# Substitutions in a minibinder against a Moorena alpha/beta hydrolase

The target is an alpha/beta hydrolase family protein from Moorena.

Target sequence: MERQELFESKGAKIYGTLTLPEGVENPSACLFIGGSFPQTREGNLDNSKTDWFPTPLPERNLFRDEARILEEIGIATFRYDKRGCGQSEGNFNTTRLFDLVDDARMALEWMRSIPEIDSSRIGVLGQIDILTALEER

Starting minibinder: MNPPLVVESNYGVNEDGDLVLRFRATYDEDGEEKTDAYEIIATGLSDEEFLSELKSVLKKIFDKLINAR

Predicted structure:
């Protein structure tokens, strides 16, 4: 089951998709965190930011496919549009690494607040530049 | 505090020109931090074959989260 959700971070509403496995009580969960690129919740480059790269990265919908697979094995997921991308507020051109790290922290805090998942078993899946910064802070 | 499972993913091209999806999963097991690595060579796979491989890898990785303490 998929549900549109949002959380607030540093004055912006950040929108995402929560995926809940049907018939699983208190599931573990995984937060998807994109890298430093202007990515939507599906893991693709946001086309409204096309002048960032001379050639767009492949659109594989990797986060969507991974979310569907995890749902099949009974794991909830949350994936969100990065600040200034997709439906999320903000301006990616003025977004810094610290902003993205803070957004990821707020996403994790938001996930810990939902009663539909086991807040003690929330993992993360993401790209190294954001994951490294999150760990160091 | 720390997530019980942290999975780094990377999608790129290897020395042979193949598209490769790599995962590095870090978790605690019996009080020790462990890291497992996986890869899927996407070049030459149909979409169905790629998703089958991805499912197999994610099941192995996320077994750690189901059993985390």

All structures here are predicted, and each outcome comes from scoring a modelled interface, with nothing measured.

## 1. L5V

Binder L5, on the first strand, forms a backbone hydrogen bond with target V124. With valine in its place, the candidate underperforms in silico, so the starting design remains the parent sequence. The backbone bond survives, and the contacts do not explain the decline.

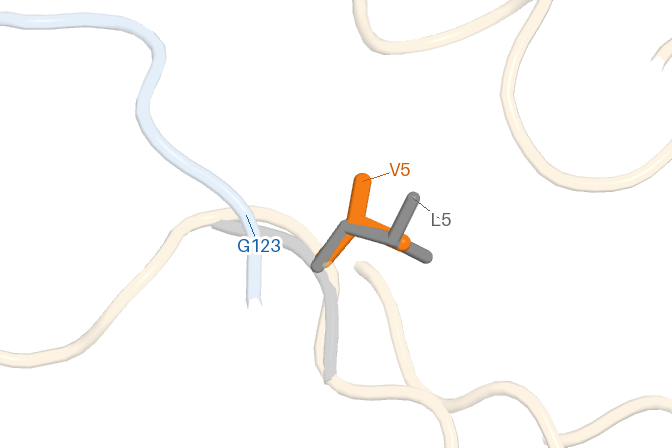
L5V near target G123, with the old side chain in gray, the new one in orange and the target in blue. Throughout, dashed lines are the polar contacts of just the one model drawn; the description keeps to bonds found in a majority of the models.

## 2. L19E

On the binder's second strand, L19 has no lasting contact with the target. Changing it to glutamate makes the candidate more likely to bind, by the model, and it becomes the parent sequence. E19 forms a salt bridge with target R60. The gain probably comes from placing a negative charge within reach of that arginine, which puts an idle position to work.

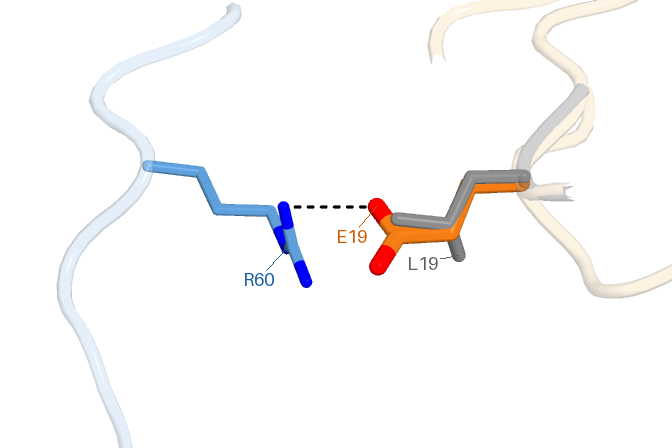
L19E beside target R60.

## 3. L58N

Asparagine replaces L58, a residue of the binder's helix that rests against target E66, I69 and L70. The substitution is predicted to be severely damaging and is dropped. N58 hydrogen-bonds to E66 and still touches I69 but loses L70, while binder F23 picks up E66. A small polar amide seems a poor replacement for leucine against this largely nonpolar face of the target helix.

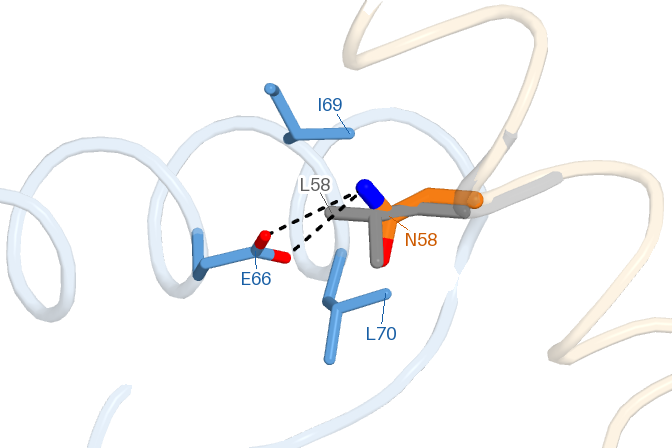
L58N with target E66, I69 and L70.

## 4. L58F

The same binder leucine, lying against target E66, I69 and L70, now becomes phenylalanine. This is predicted to be tolerated, but the parent sequence keeps leucine. F58 retains those partners. Binder F23 takes over from F62 in touching target L125, and binder F50 reaches target L62. The site appears to accept a larger hydrophobic group by redistributing contacts, without net benefit.

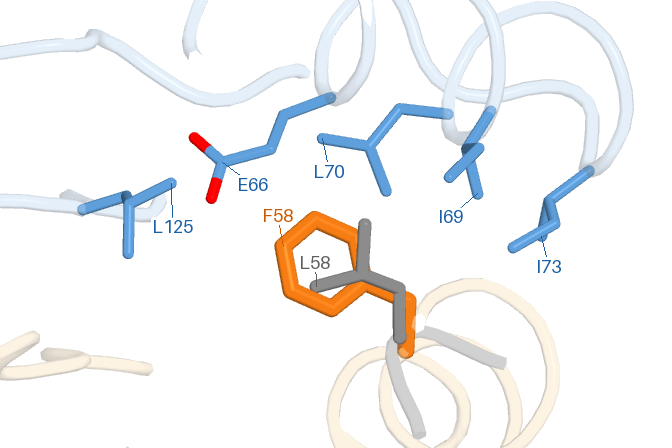
L58F among target E66, I69, L70, I73 and L125.

## 5. P4E

In the binder's N-terminal loop, P4 leans on target R121 and I122. A candidate with glutamate here is inferior by the score and is set aside. E4 makes a backbone hydrogen bond with I122, and binder P3 gains target G123. However, binder position 4 and A68 both lose R121, and binder L65 loses G123. Looser packing around this target segment may outweigh the new bond.

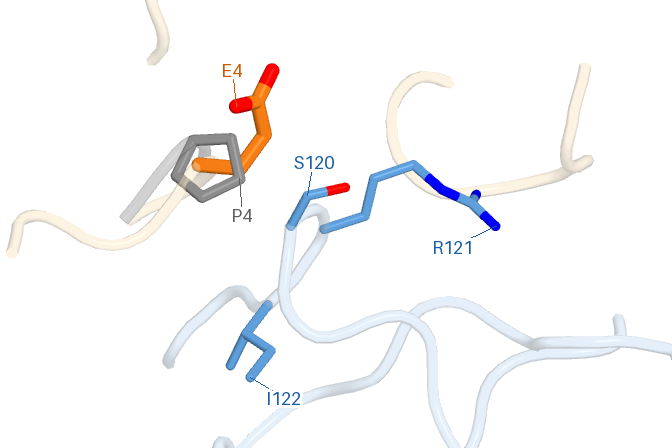
P4E next to target S120, R121 and I122.

## 6. L5F and L65E

Binder L5, backbone-paired with target V124, becomes phenylalanine, while binder L65, touching target S28, R121 and G123, becomes glutamate. The candidate is about as likely to bind as the parent sequence, by the model, and neither change is kept.

F5 preserves the pairing and adds target C30 and G123. E65 hydrogen-bonds to S28 and forms a salt bridge with R121. Among other shifts, binder I66 trades target I75 for I73 and loses its bond to R121, and binder F62 loses target L125. Gains and losses may cancel, though the two effects cannot be separated.

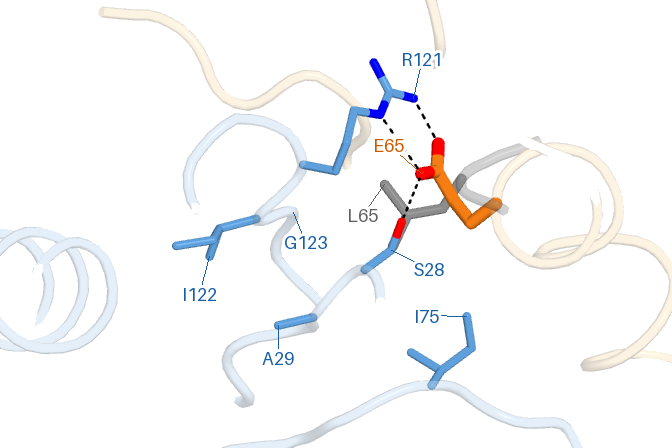
L65E with nearby target residues, including S28, R121 and G123.

## 7. V6A and F50M

Alanine replaces binder V6, which touches target L131 in the parent sequence, and methionine replaces binder F50, which has no persistent target partner. The pair underperforms badly in silico and is discarded. A6 only grazes target V124 and E135, and M50 remains unengaged. The cause could be lost hydrophobic contact at position 6, a disturbance of the binder's own fold at position 50, or both.

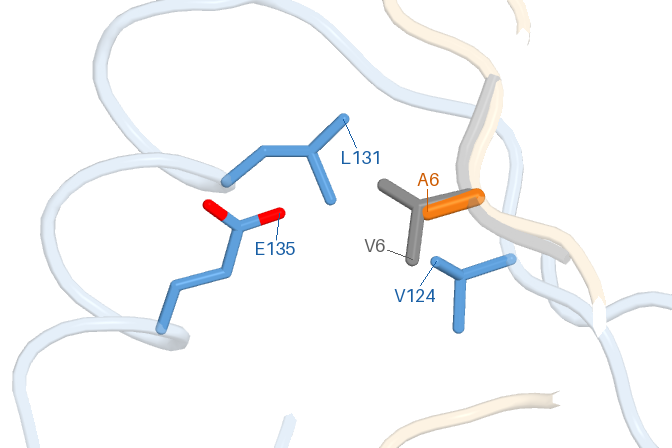
V6A near target V124, L131 and E135.

## 8. V6I

Binder V6, against target L131, is enlarged to isoleucine. By the score, the candidate is level with the parent sequence, so valine stays. I6 holds L131 and extends to target E135. Both side chains are beta-branched and suit a strand, and valine may already cover the useful nonpolar surface.

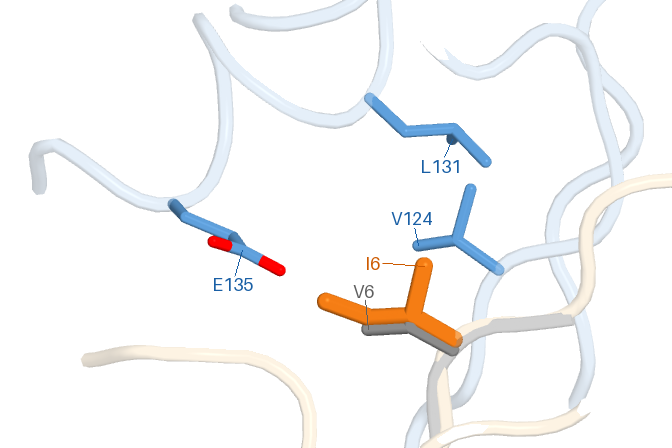
V6I alongside target V124, L131 and E135.

## 9. Y11E

Binder Y11 lies against target R60 and hydrogen-bonds to it. Substituting glutamate is predicted to be tolerated, without a gain, and tyrosine is retained. E11 forms a salt bridge with the same arginine. Charge pairing apparently compensates for the lost ring contact and hydrogen bond.

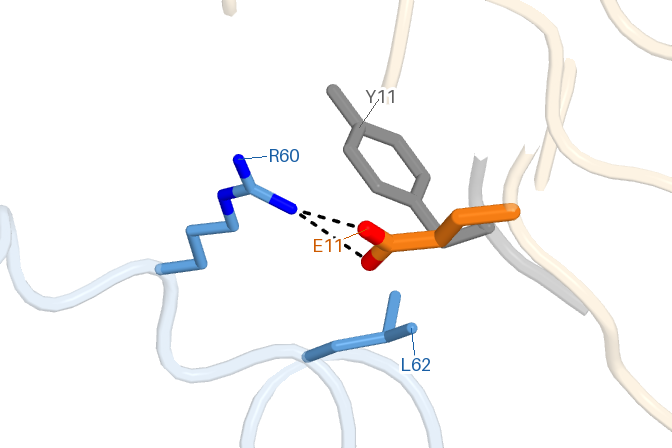
Y11E with target R60 and L62.

## 10. F62W

From the binder's helix, F62 reaches a hydrophobic patch formed by target C30, L70, I75 and L125. Tryptophan here leaves the candidate less likely to bind, by the model, and is not adopted. W62 keeps those partners, adds target A29 and G123, and hydrogen-bonds to the A29 backbone. Yet binder L65 loses target S28 and G123, and binder P4 loses target R121. The bulkier ring may make room for itself at its neighbours' expense.

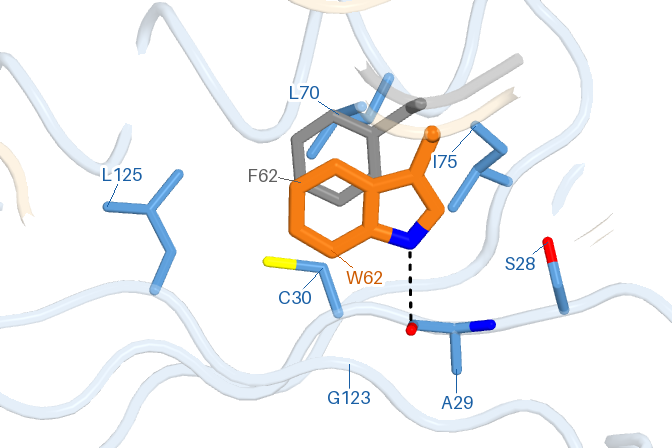
F62W amid target residues including A29, C30, L70, I75 and L125.

## 11. L58V

Binder L58, in contact with target E66, I69 and L70, is shortened to valine. The result is inferior by the score, and leucine remains. V58 no longer reaches E66. The salt bridge to target E72 passes from binder K55 to K59, which also meets target I69, and binder F50 gains target L62. Taken with asparagine and phenylalanine, valine suggests that this position needs a hydrophobic side chain with at least leucine's reach.

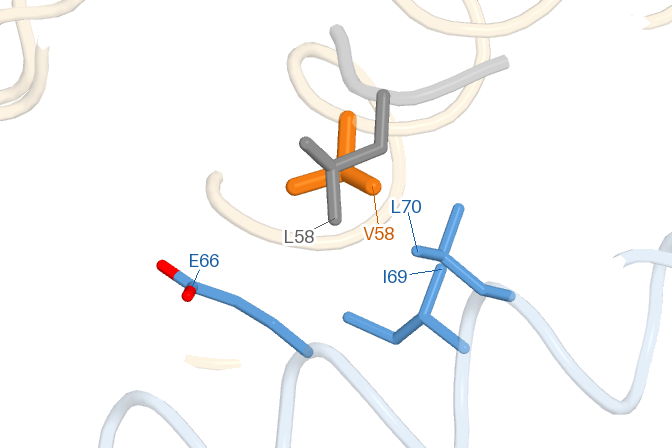
L58V facing target E66, I69 and L70.

## 12. E8H

Histidine replaces binder E8, a first-strand residue that touches target I128. The candidate performs much like the parent sequence in silico and is not carried forward. H8 touches I128 too, suggesting that this contact does not depend on a negative charge.

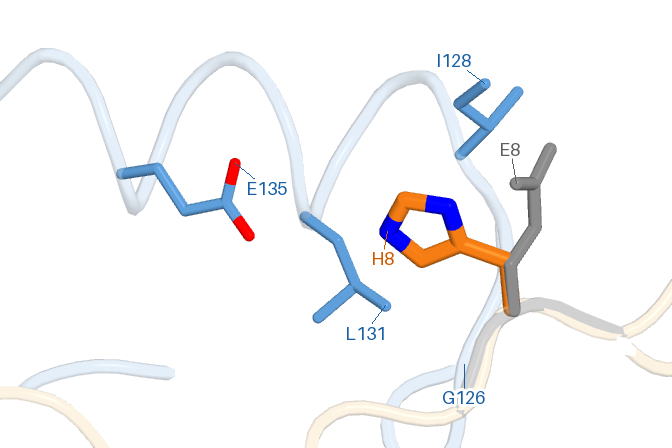
E8H near target G126, I128, L131 and E135.

## 13. P3V

Binder P3 sits against target V124, just ahead of the binder's first strand. Replacing it with valine is predicted to be advantageous, and P3V joins L19E in the parent sequence. V3 contacts target L108 as well as V124. Binder M1 also gains V124, and the backbone of binder N2 bonds to target R112. Valine probably fits this nonpolar patch better, and removing the proline ring may let the terminus settle against the target.

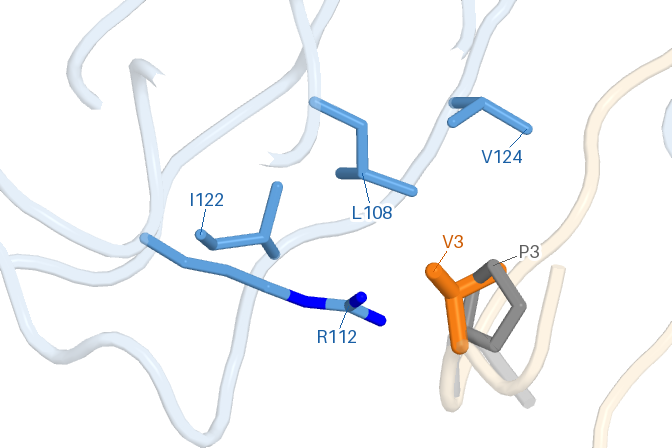
P3V among target L108, R112, I122 and V124.

## 14. M1R and V7M

Binder M1, now resting on target V124, L131 and L134, becomes arginine. Binder V7, which pairs with the backbone of target V124 and G126 and touches L125, becomes methionine. The candidate is far less likely to bind, by the model, and both changes are dropped.

R1 lies close to the positively charged target R105, whereas M7 keeps valine's contacts. Binder N2, V3 and F62 lose target R112, L108 and L125, respectively. Charge repulsion and lost hydrophobic contact at the terminus are plausible causes, but V7M may contribute.

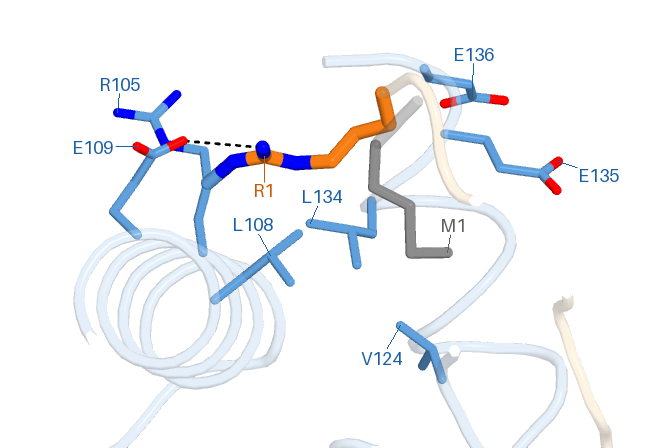
M1R with surrounding target residues, including R105, L108, V124 and L134.

## 15. M1F

Binder M1 alone is changed, with phenylalanine replacing the side chain that meets target V124, L131 and L134. This candidate is far inferior by the score, so methionine stays. F1 touches target I33, R105, L108, V124 and L134 but not L131, and binder P4 loses target R121. These contacts do not readily explain so large a drop. Possibly a flexible methionine fits where a rigid ring causes strain.

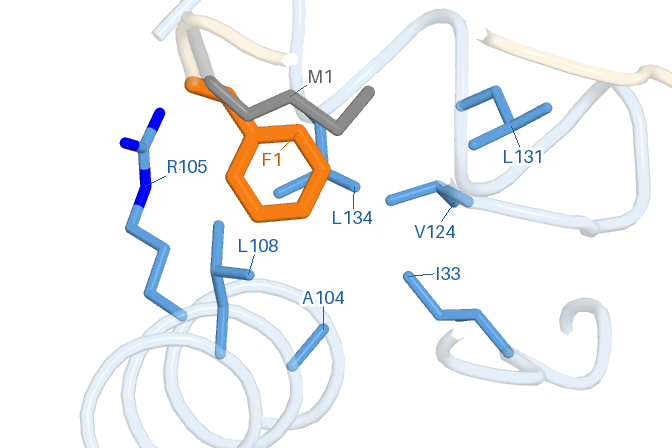
M1F amid target residues including I33, R105, L108, V124 and L134.

## 16. L21Q

On the binder's second strand, L21 contacts target L62. Glutamine at this position is predicted to be tolerated, and the parent sequence is unchanged. Q21 gives up L62 and hydrogen-bonds to target R60, while binder Y11 loses its hydrogen bond and binder E19 its salt bridge to that arginine. The new partner seems to displace the existing ones rather than add to them.

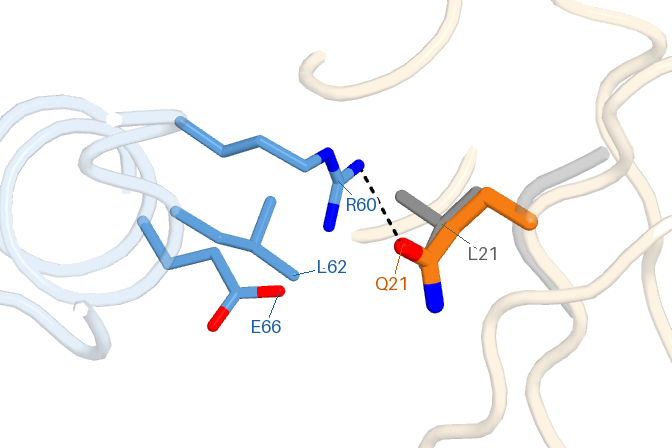
L21Q beside target R60, L62 and E66.

## 17. F62L

Leucine replaces binder F62 against target C30, L70, I75 and L125. The candidate underperforms by a wide margin in silico and is discarded. The leucine reaches only L70 and I75, and binder Y11 loses its hydrogen bond to target R60. Together with tryptophan, this points to a size preference: phenylalanine seems large enough to span the patch without crowding it.

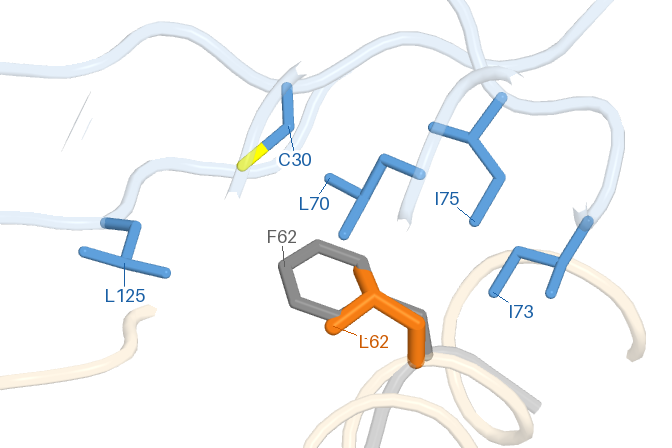
F62L with target C30, L70, I73, I75 and L125.

## 18. L51I

Binder L51, a helix residue touching target D65, is exchanged for isoleucine. The model finds the candidate about equally likely to bind, and leucine is kept. I51 makes the same contact, so side-chain branching appears to matter little here.

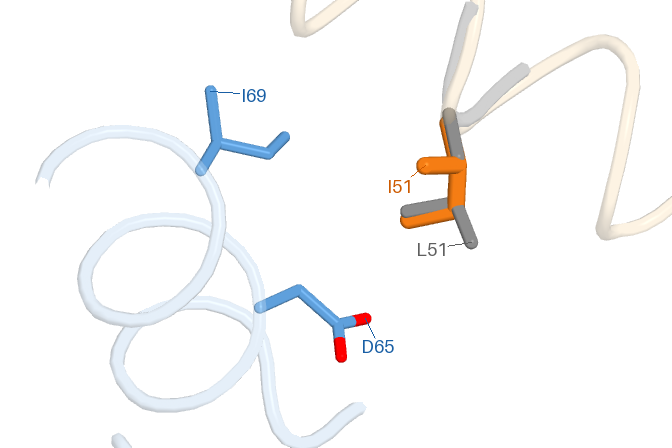
L51I near target D65 and I69.

## 19. P4N and S9Q

Asparagine replaces binder P4, which touches target R121 and I122, and glutamine replaces binder S9, which is backbone-paired with target G126. The candidate outperforms the parent sequence in silico, and both substitutions are carried forward.

N4 hydrogen-bonds to the backbone of target S120 and I122 and pairs its own backbone with I122. Unlike glutamate at this position, it also keeps contact with R121. Q9 preserves the G126 pairing, reaches target L62 and L125, and hydrogen-bonds to target E66. Binder L65 gains I122 as well. The amides plausibly secure opposite ends of the paired strand, but neither can be credited separately.

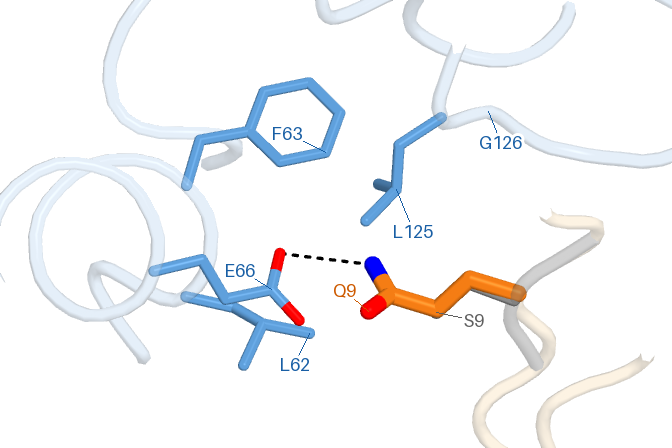
S9Q among target L62, F63, E66, L125 and G126.

## The resulting design

The best design overall carries P3V, P4N, S9Q and L19E. By the model, it is far more likely to bind than the starting design, and its interface is predicted with confidence.

Final sequence: MNVNLVVEQNYGVNEDGDEVLRFRATYDEDGEEKTDAYEIIATGLSDEEFLSELKSVLKKIFDKLINAR

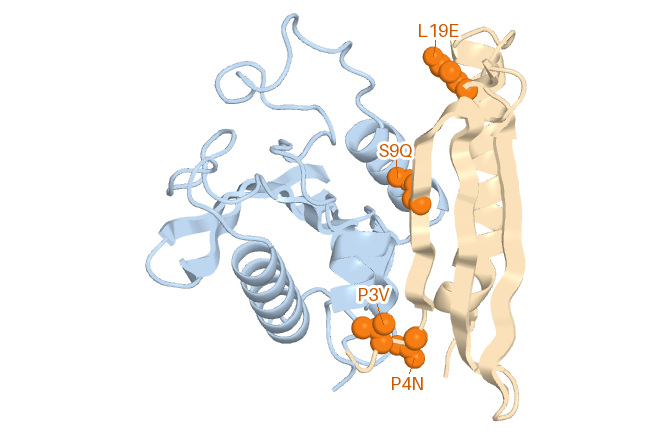
The whole final complex, with the target in pale blue, the binder in pale orange and side chains that differ from the start as orange spheres.

## What this target wants from a binder

The predictions favor a binder strand whose backbone, at positions 5, 7 and 9, pairs with target V124 and G126, beside a helix with well-sized hydrophobic side chains. Binder position 58 suits leucine or phenylalanine against target E66, I69 and L70. Binder position 62 does best with phenylalanine, spanning target C30, L70, I75 and L125.

Around this core, the model favors binder M1 and V3 on the nonpolar surface near target V124, the hydrogen-bonding combination of binder N4 and Q9, and binder E19 opposite target R60. Binder positions 8, 11, 21 and 51 accept the alternatives tried, and position 6 takes valine or isoleucine.

The predictions argue against short or polar side chains at binder position 58, leucine or tryptophan at 62, valine at 5, glutamate at 4 and phenylalanine at 1. They also disfavor M1R with V7M, and V6A with F50M, though only as pairs. Extra contacts alone do not ensure a predicted gain, especially when they displace those that neighbouring residues already make.